Mutations in an antibody Fv against the KH domain of ribosomal protein uS3

The target is the KH type-2 domain of small ribosomal subunit protein uS3 from Synechococcus sp.: IRKFIHKKYGSAGISDVLIARKADQLEVELKTARPGVLVGRQGSGIEELRSGIQKTIGDSSRQVRINVVEVE

The starting binder is an antibody Fv: VH: QVQLVQSGAEVKKPGSSVKVSCKASGGTSRSDRAHWVRQAPGQGLEWMGGITPYYGNADYNQRFKGRVTITADESTSTAYMELSSLRSEDTAVYYCARTYLTLTPLRLDFYWGQGTLVTVSS VL: DIVMTQTPLSLSVTPGQPASISCRSSQSLFEINAAIDLHWYLQKPGQSPQLLIYFLSYRYSGVPDRFSGSGSGTDFTLKISRVEAEDVGVYYCMQSYERPYTFGQGTKLEIK

A model of the two together, with the target as the first chain:
């Protein structure tokens, strides 16, 4: 998952990726100085990111929550 | 629902310091970011700085760097702003705010404290 | 620092009529494939500010659809399609594109 995010969005201002597994969900924290880059124009980048993570883990029944941590 | 409760109003003399607290209740995330924004009487809003409490790194508006210190205590869900070398122009309402951004679904949670009036007078 | 300039600084609107508030940034907030870091706040009399619009055009939870935000580059607009009495207050734009985050000087909306 970490490598997929860096490969696809390496130039998007992500400084770190934290991953936590909980019961029926996966929480992915993306550290960035610029949250707007992750939101993307009109929000389309979010759906691509979520679906790409789901494909990488191969588990469509697990909910993927993607959170943003704004850092300097 | 998260509620932000700030410490009470203060009257200060020039040259002194003030420390305003902002406690979050109702649960917070490690991804929360806390901001401090002030508003002088009859004036607009001015961002002072922010901190991501879990990581502890603060950033500041340069016009306040050197006089402002922003800290957080994760165990009590409380953020702090301390402003030193107070001047009469620092008389303002000081607001804290907390933000939490998720992408799936896209949602921004945004909460404001009630504001803390700090009056600087001789 | 990015300077945010609002026009008008004050407006008086008959209930039911539209209102439009302009915000201009001193440098472009545009970046390819990124959301625009431009947000709108309303401060009602005697209250803390409240978020209306974030990332240019997303309405905050509970904000009526008569509020809309748009713009590009350096020029941004908040529109209220039909002004209501509860819309009275001061409107601020704010950029979070680069530190320090900066607000416009505010636009006071009154009902006439």
């Amino acid at each position: 998952i970490r490598k997929f995010i860096h490969k696809k969005y390496g130039s998007a201002g992500i400084s770190d990726v934290l991953i936590a597994r909980k019961a029926d969900q996966l929480e992915v924290e993306l550290k960035t100085a610029r949250p707007g880059v992750l939101v993307g124009r009109q929000g389309s980048g979010i759906e691509e990111l979520r679906s790409g993570i789901q494909k990488t883990i191969g588990d469509s029944s697990r909910q993927v929550r993607i959170n943003v941590v704004e850092v300097e | 629902q998260v509620q932000l409760v700030q410490s009470g109003a203060e009257v200060k003399k020039p040259g002194s310091s003030v420390k305003v607290s902002c406690k979050a209740s109702g649960g917070t995330s490690r991804s929360d970011r806390a901001h401090w924004v002030r508003q002088a009487p009859g004036q607009g809003l001015e961002w002072m700085g922010g901190i991501t409490p879990y990581y502890g790194n603060a950033d500041y508006n340069q016009r306040f760097k050197g006089r402002v210190t922003i800290t957080a205590d994760e165990s009590t869900s409380t953020a702090y702003m301390e402003l030193s070398s107070l001047r009469s122009e620092d008389t303002a309402v000081y607001y804290c705010a907390r933000t939490y951004l998720t992408l799936t679904p896209l949602r921004l949670d945004f909460y404001w404290g009630q504001g803390t009036l700090v009056t600087v007078s001789s | 620092d990015i300077v945010m300039t609002q026009t008008p600084l004050s407006l008086s609107v008959t209930p039911g009529q539209p209102a439009s508030i302009s915000c201009r940034s001193s440098q472009s907030l545009f970046e390819i494939n990124a959301a625009i870091d431009l947000h709108w706040y309303l401060q009602k009399p005697g209250q803390s500010p409240q978020l209306l619009i974030y990332f240019l055009s997303y309405r905050y939870s509970g904000v009526p659809d008569r509020f809309s935000g748009s713009g590009s580059g350096t020029d941004f607009t908040l529109k209220i399609s039909r002004v209501e009495a509860e819309d009275v207050g001061v409107y601020y734009c704010m950029q979070s594109y680069e530190r320090p985050y900066t607000f416009g000087q505010g636009t006071k909306l009154e009902i006439k």

Binder residues are marked HC (heavy chain) or LC (light chain) and numbered sequentially along each chain; unmarked residues belong to the target. All structures and outcomes here are computed, and none has been measured in a laboratory.

The site includes a helical region bearing G36, V37, L38, V39 and I46, beside a strand that runs from V64 to E70. HC CDR3 lies along that strand, while LC loops cover the area around G36. Charged residues, including E29, R34, R65 and E70, ring the site. Each variant is made from, and compared with, the best design so far, called the template.

The first variant carries LC F55Q, at a CDR2 phenylalanine that rests against G36 and V39. Per the model, the mutation probably lowers affinity sharply. The complex cannot be placed reliably, so the glutamine's contacts are unknown. A flexible amide is likely a poor substitute for a flat ring on this nonpolar surface.

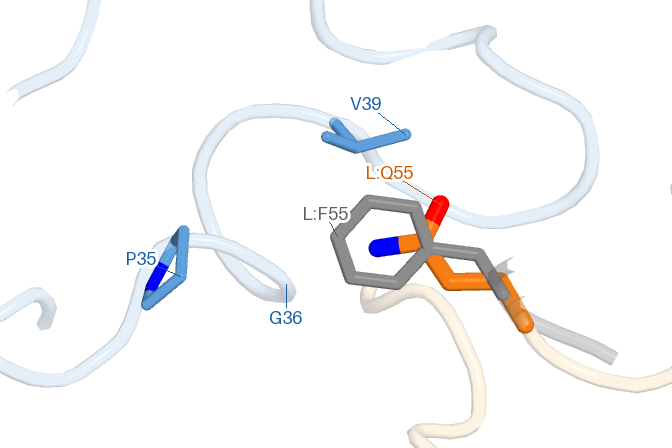
LC F55Q near P35, G36 and V39, with the old side chain gray, the new one orange and target residues blue. Only one of the repeated predictions is pictured each time, with dashes for its possible hydrogen bonds; the description keeps to bonds found in a majority of the models.

HC T104D changes a CDR3 threonine that touches R50 and I66 and hydrogen bonds to the backbone of V64 and I66. As a result, affinity is predicted to fall. No dependable binding geometry emerges. Aspartate might seem suited to R50, but it lacks both threonine's hydroxyl donor and its methyl group, which may matter more here.

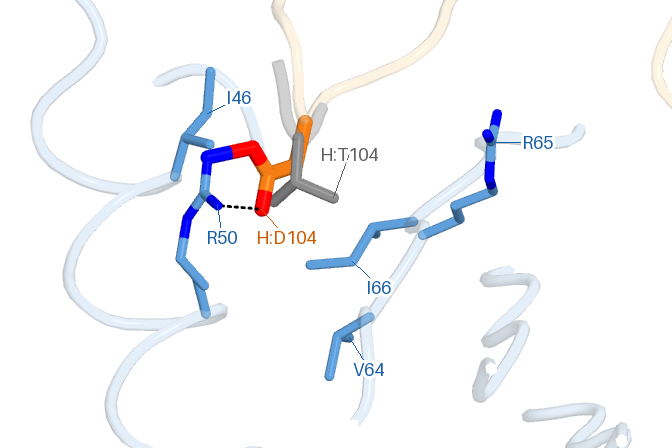
HC T104D among I46, R50, V64, R65 and I66.

HC L101S comes paired with LC A35Y. The leucine contacts V68 and the alanine contacts G36 and V39, with main-chain hydrogen bonds to V68 and G36 respectively. For predicted binding, the pair is severely detrimental. The model offers no trustworthy arrangement of the complex. Serine may remove useful packing and tyrosine may crowd the helix, but their effects cannot be separated.

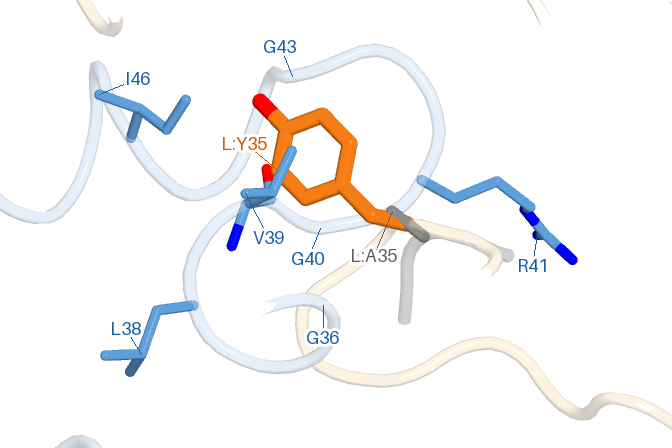
LC A35Y, overlaid on the template's pose, near G36, V39 and G40.

HC Y100N replaces a CDR3 tyrosine that lies against N67 and hydrogen bonds to it and to R65. This binder is expected to bind more avidly than the template, and becomes the new template. The asparagine makes no lasting contact. Elsewhere, LC Y58 gains a hydrogen bond to the Q42 backbone, while the links from HC S31 to E29, HC R33 to E70 and HC Y55 to L18 disappear. These contacts do not readily explain the gain; perhaps removing the ring lets the Fv settle differently.

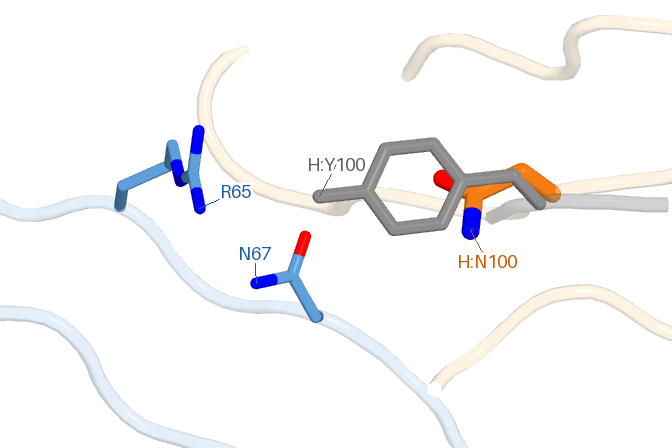
HC Y100N beside R65 and N67.

The next variant combines HC T52G and LC R99Y. Both original residues engage E70, the threonine by a hydrogen bond to its backbone and the arginine by a salt bridge. Per the model, the pair probably weakens binding greatly. Its contacts are too uncertain to read. Tyrosine cannot supply the positive charge, and glycine has no side chain to offer, so either loss could be responsible.

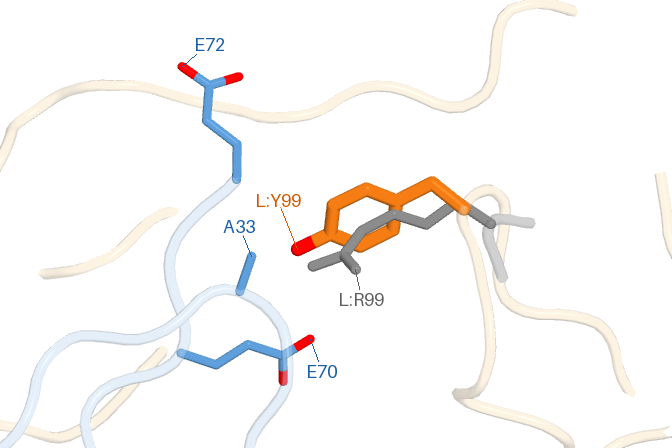
LC R99Y near A33, E70 and E72.

HC N100L and LC I32E together alter two residues that have no persistent contact with the target. As a result, predicted affinity is gained, and both mutations enter the template. HC L100 now sits against N67, while LC E32 only grazes R41. HC S31 recovers its bond to E29 and also meets N67, although HC T52 loses its bond to E70 and LC F55 its contact with G36. Leucine may add packing without tyrosine's bulk, and glutamate may be drawn to R41, but neither can be credited alone.

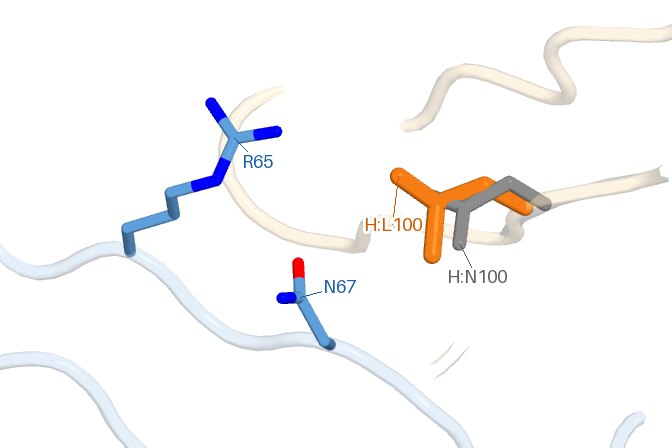
HC N100L beside R65 and N67.

LC A34N changes a CDR1 alanine that touches V37. For modelled binding, the mutation is strongly detrimental. Asparagine still touches V37, so the contacts leave the drop unexplained. One possibility is that a larger, polar group must shed water beside the valine without finding a hydrogen bond in return.

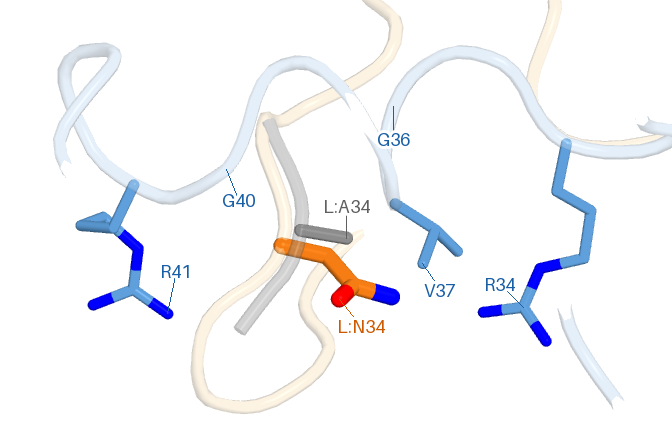
LC A34N near R34, G36, V37, G40 and R41.

HC S31K replaces the CDR1 serine that hydrogen bonds to E29 and lies against N67. This binder is predicted to bind far less avidly than the template. Lysine forms a salt bridge with E29 and contacts V69, and HC T52 and LC F55 regain their earlier contacts. However, HC R30 loses its own salt bridge to E29, HC Y55 leaves E29, and HC L100 leaves N67. The lysine seems to compete for a partner already in use, so a new salt bridge need not be a net gain.

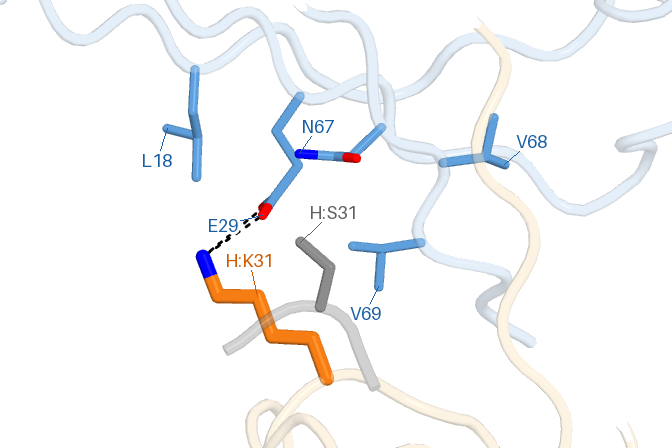
HC S31K among L18, E29, N67, V68 and V69.

HC Y54F, at a position with no regular target contact, is combined with HC L100Y, which restores tyrosine where leucine meets N67. Per the model, the combination probably lowers affinity. HC F54 remains unengaged, while HC Y100 touches and hydrogen bonds to N67. Polar contacts to E70 and V71 return, and HC S31 loses its packing against N67. The result agrees with the earlier benefit of removing this tyrosine, though HC Y54F may contribute.

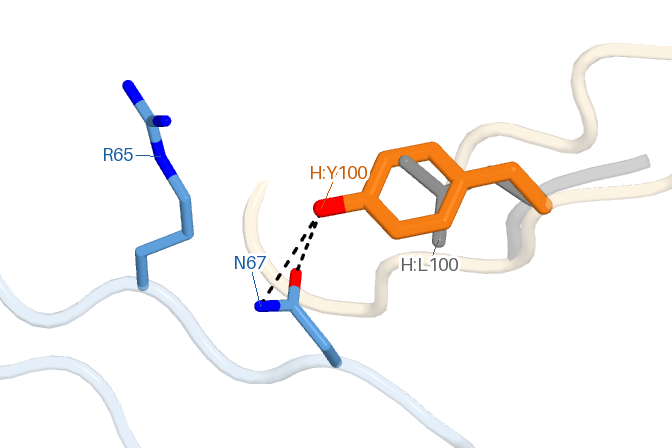
HC L100Y beside R65 and N67.

HC T102D changes a CDR3 threonine that only brushes R65, I66 and N67. As a result, computed affinity is lost. Aspartate forms a salt bridge with R65 and HC T52 bonds to the E70 backbone again, but both HC S31 and HC L100 come away from N67. The ion pair may be worth less than the packing it disturbs.

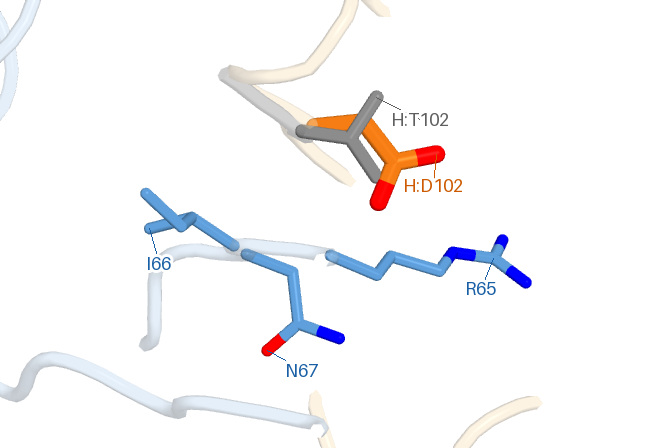
HC T102D alongside R65, I66 and N67.

HC R30K and LC F55Y alter an arginine that forms a salt bridge with E29 and a phenylalanine that rests on V39. For predicted binding, the pair is detrimental. Lysine scarcely reaches E29, while tyrosine keeps the V39 contact. HC L101 picks up V39, HC L106 trades I46 for Q42, and LC Y58 loses a hydrogen bond to the G43 backbone. Either the missing salt bridge or a shift around the added hydroxyl could account for the decline.

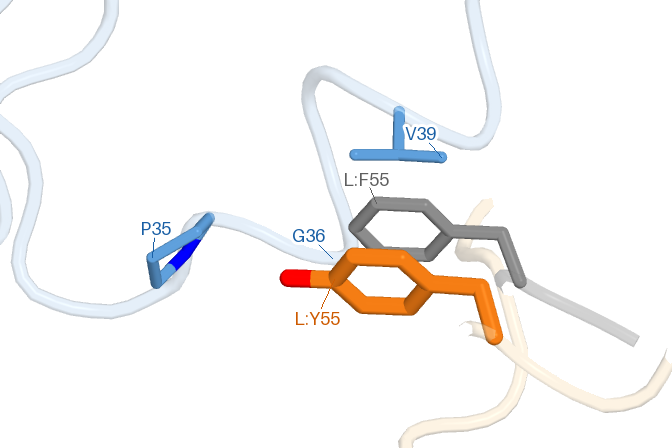
LC F55Y near P35, G36 and V39.

LC R99Q replaces the CDR3 arginine that lies against E70 and pairs with its charge. This binder is expected to bind less avidly than the template. Glutamine instead touches and hydrogen bonds to E72. A neutral hydrogen bond apparently cannot replace a positive charge at this acidic end of the target, a reading that also fits the variant containing LC R99Y.

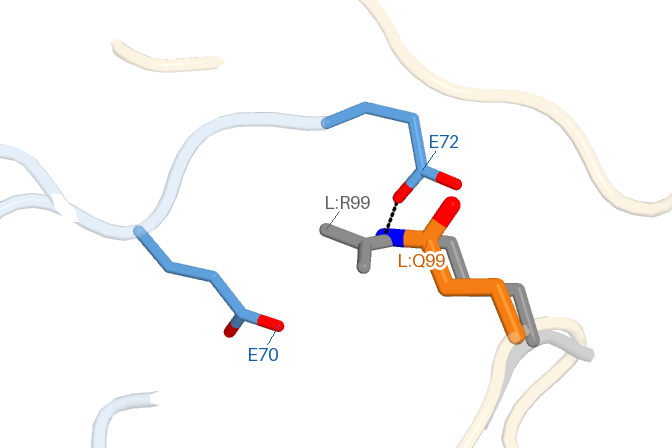
LC R99Q near E70 and E72.

LC N33S changes a CDR1 asparagine in glancing contact with V37, G40 and R41. Per the model, it probably leaves affinity about the same, and the template keeps asparagine. Serine skims the same residues, suggesting that neither side chain contributes much.

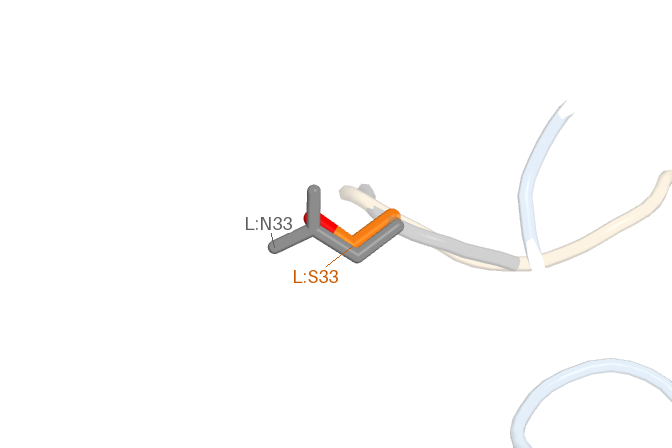
LC N33S, with no target residue near enough to be drawn.

HC L100T replaces the leucine resting on N67. As a result, predicted affinity falls. Threonine makes no stable contact, and HC S31 loses its hold on E29 and N67, although hydrogen bonds to E70 and R41 appear elsewhere. This single mutation suggests that leucine's reach is useful. Contact with N67 cannot be the whole explanation, since tyrosine makes it and still ranks below asparagine.

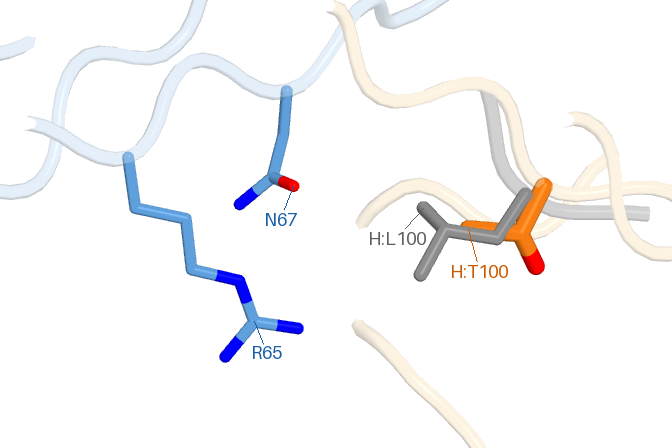
HC L100T beside R65 and N67.

LC Y58T changes a CDR2 tyrosine that hydrogen bonds to the backbone of Q42 and G43. For computed binding, the mutation is highly detrimental. Threonine has no consistent contact, and HC L106 loses I46, while HC R30 and HC L101 gain some packing. Threonine also has a hydroxyl, but is probably too short to deliver it to the target's loop.

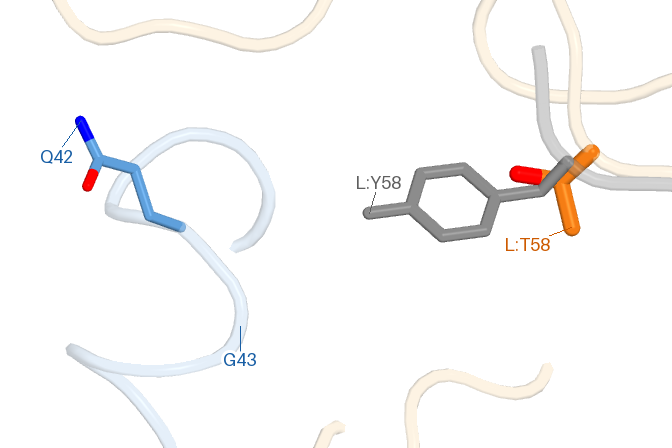
LC Y58T near Q42 and G43.

HC S29G, at a serine that lightly touches N67, accompanies LC Y58S, at the same tyrosine bonded to Q42 and G43. This binder is predicted to bind much less avidly than the template. Neither new residue holds a contact, and HC L106 again loses I46. The glycine's share is unknown, but the resemblance to LC Y58T suggests that losing the tyrosine could be enough.

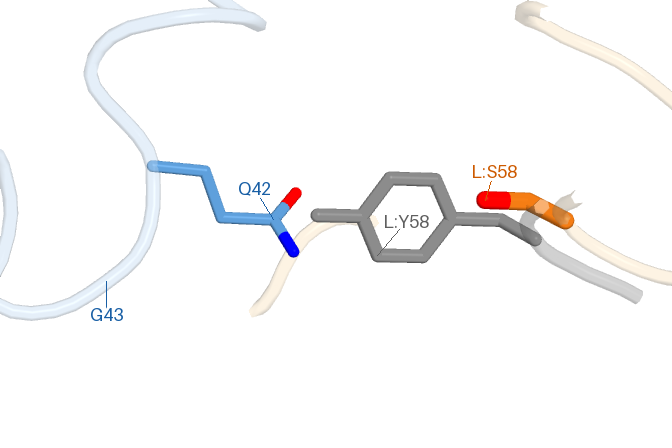
LC Y58S near Q42 and G43.

HC T52V changes a CDR2 threonine that, in this template, sits against V69 without its original hydrogen bond to E70. Per the model, the mutation probably boosts affinity, and it is kept. Valine contacts V69 too, with no other change in contacts. Exchanging a hydroxyl for a methyl preserves the branched shape and likely suits the nonpolar neighbor better. Glycine, tried earlier in a pair, offers no such surface.

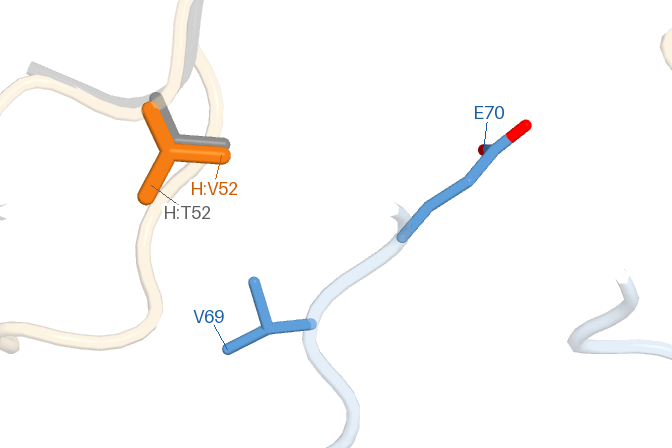
HC T52V beside V69 and E70.

The best design overall carries HC T52V, HC Y100L and LC I32E. It is predicted to bind far better than the start, with moderate confidence in the modelled interface. Its sequence is: VH: QVQLVQSGAEVKKPGSSVKVSCKASGGTSRSDRAHWVRQAPGQGLEWMGGIVPYYGNADYNQRFKGRVTITADESTSTAYMELSSLRSEDTAVYYCARTLLTLTPLRLDFYWGQGTLVTVSS VL: DIVMTQTPLSLSVTPGQPASISCRSSQSLFEENAAIDLHWYLQKPGQSPQLLIYFLSYRYSGVPDRFSGSGSGTDFTLKISRVEAEDVGVYYCMQSYERPYTFGQGTKLEIK

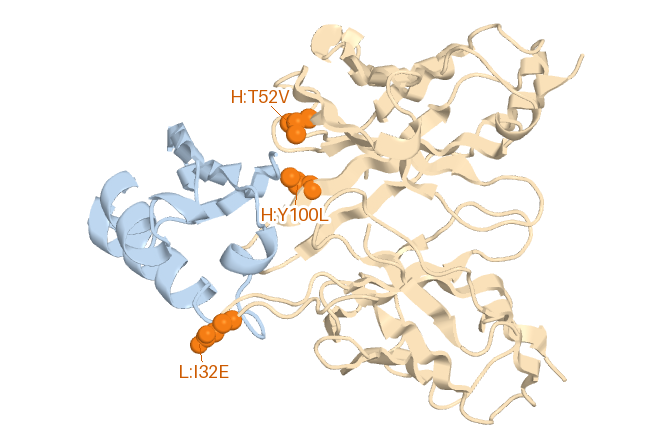
The final complex, with the target pale blue, the binder pale orange and the side chains that differ from the start as orange spheres.

Against this target, the predictions favor an HC CDR3 that follows the strand and covers the nonpolar surface beside it. HC L101 and HC L103 pair with the backbone of V68 and I66, HC L103 and HC L106 reach V39 and I46, and HC T104 adds hydrogen bonds, though HC L103 and HC L106 are never varied. Leucine is the preferred residue at HC 100, and valine at HC 52. Around the helix, the favored design keeps small alanines at LC 34 and LC 35, phenylalanine at LC 55, and a tyrosine at LC 58 long enough to reach the Q42 and G43 backbone.

At the rim, the predictions favor complementary charges: HC R30 for E29 and LC R99 for E70, with the unvaried LC E31 and LC D37 facing R34. They disfavor lysine at HC 31, aspartate at HC 102 or HC 104, polar amides at LC 34 or LC 55, and short side chains at LC 58. An added hydrogen bond or salt bridge tends not to improve predicted binding when it displaces contacts already in place.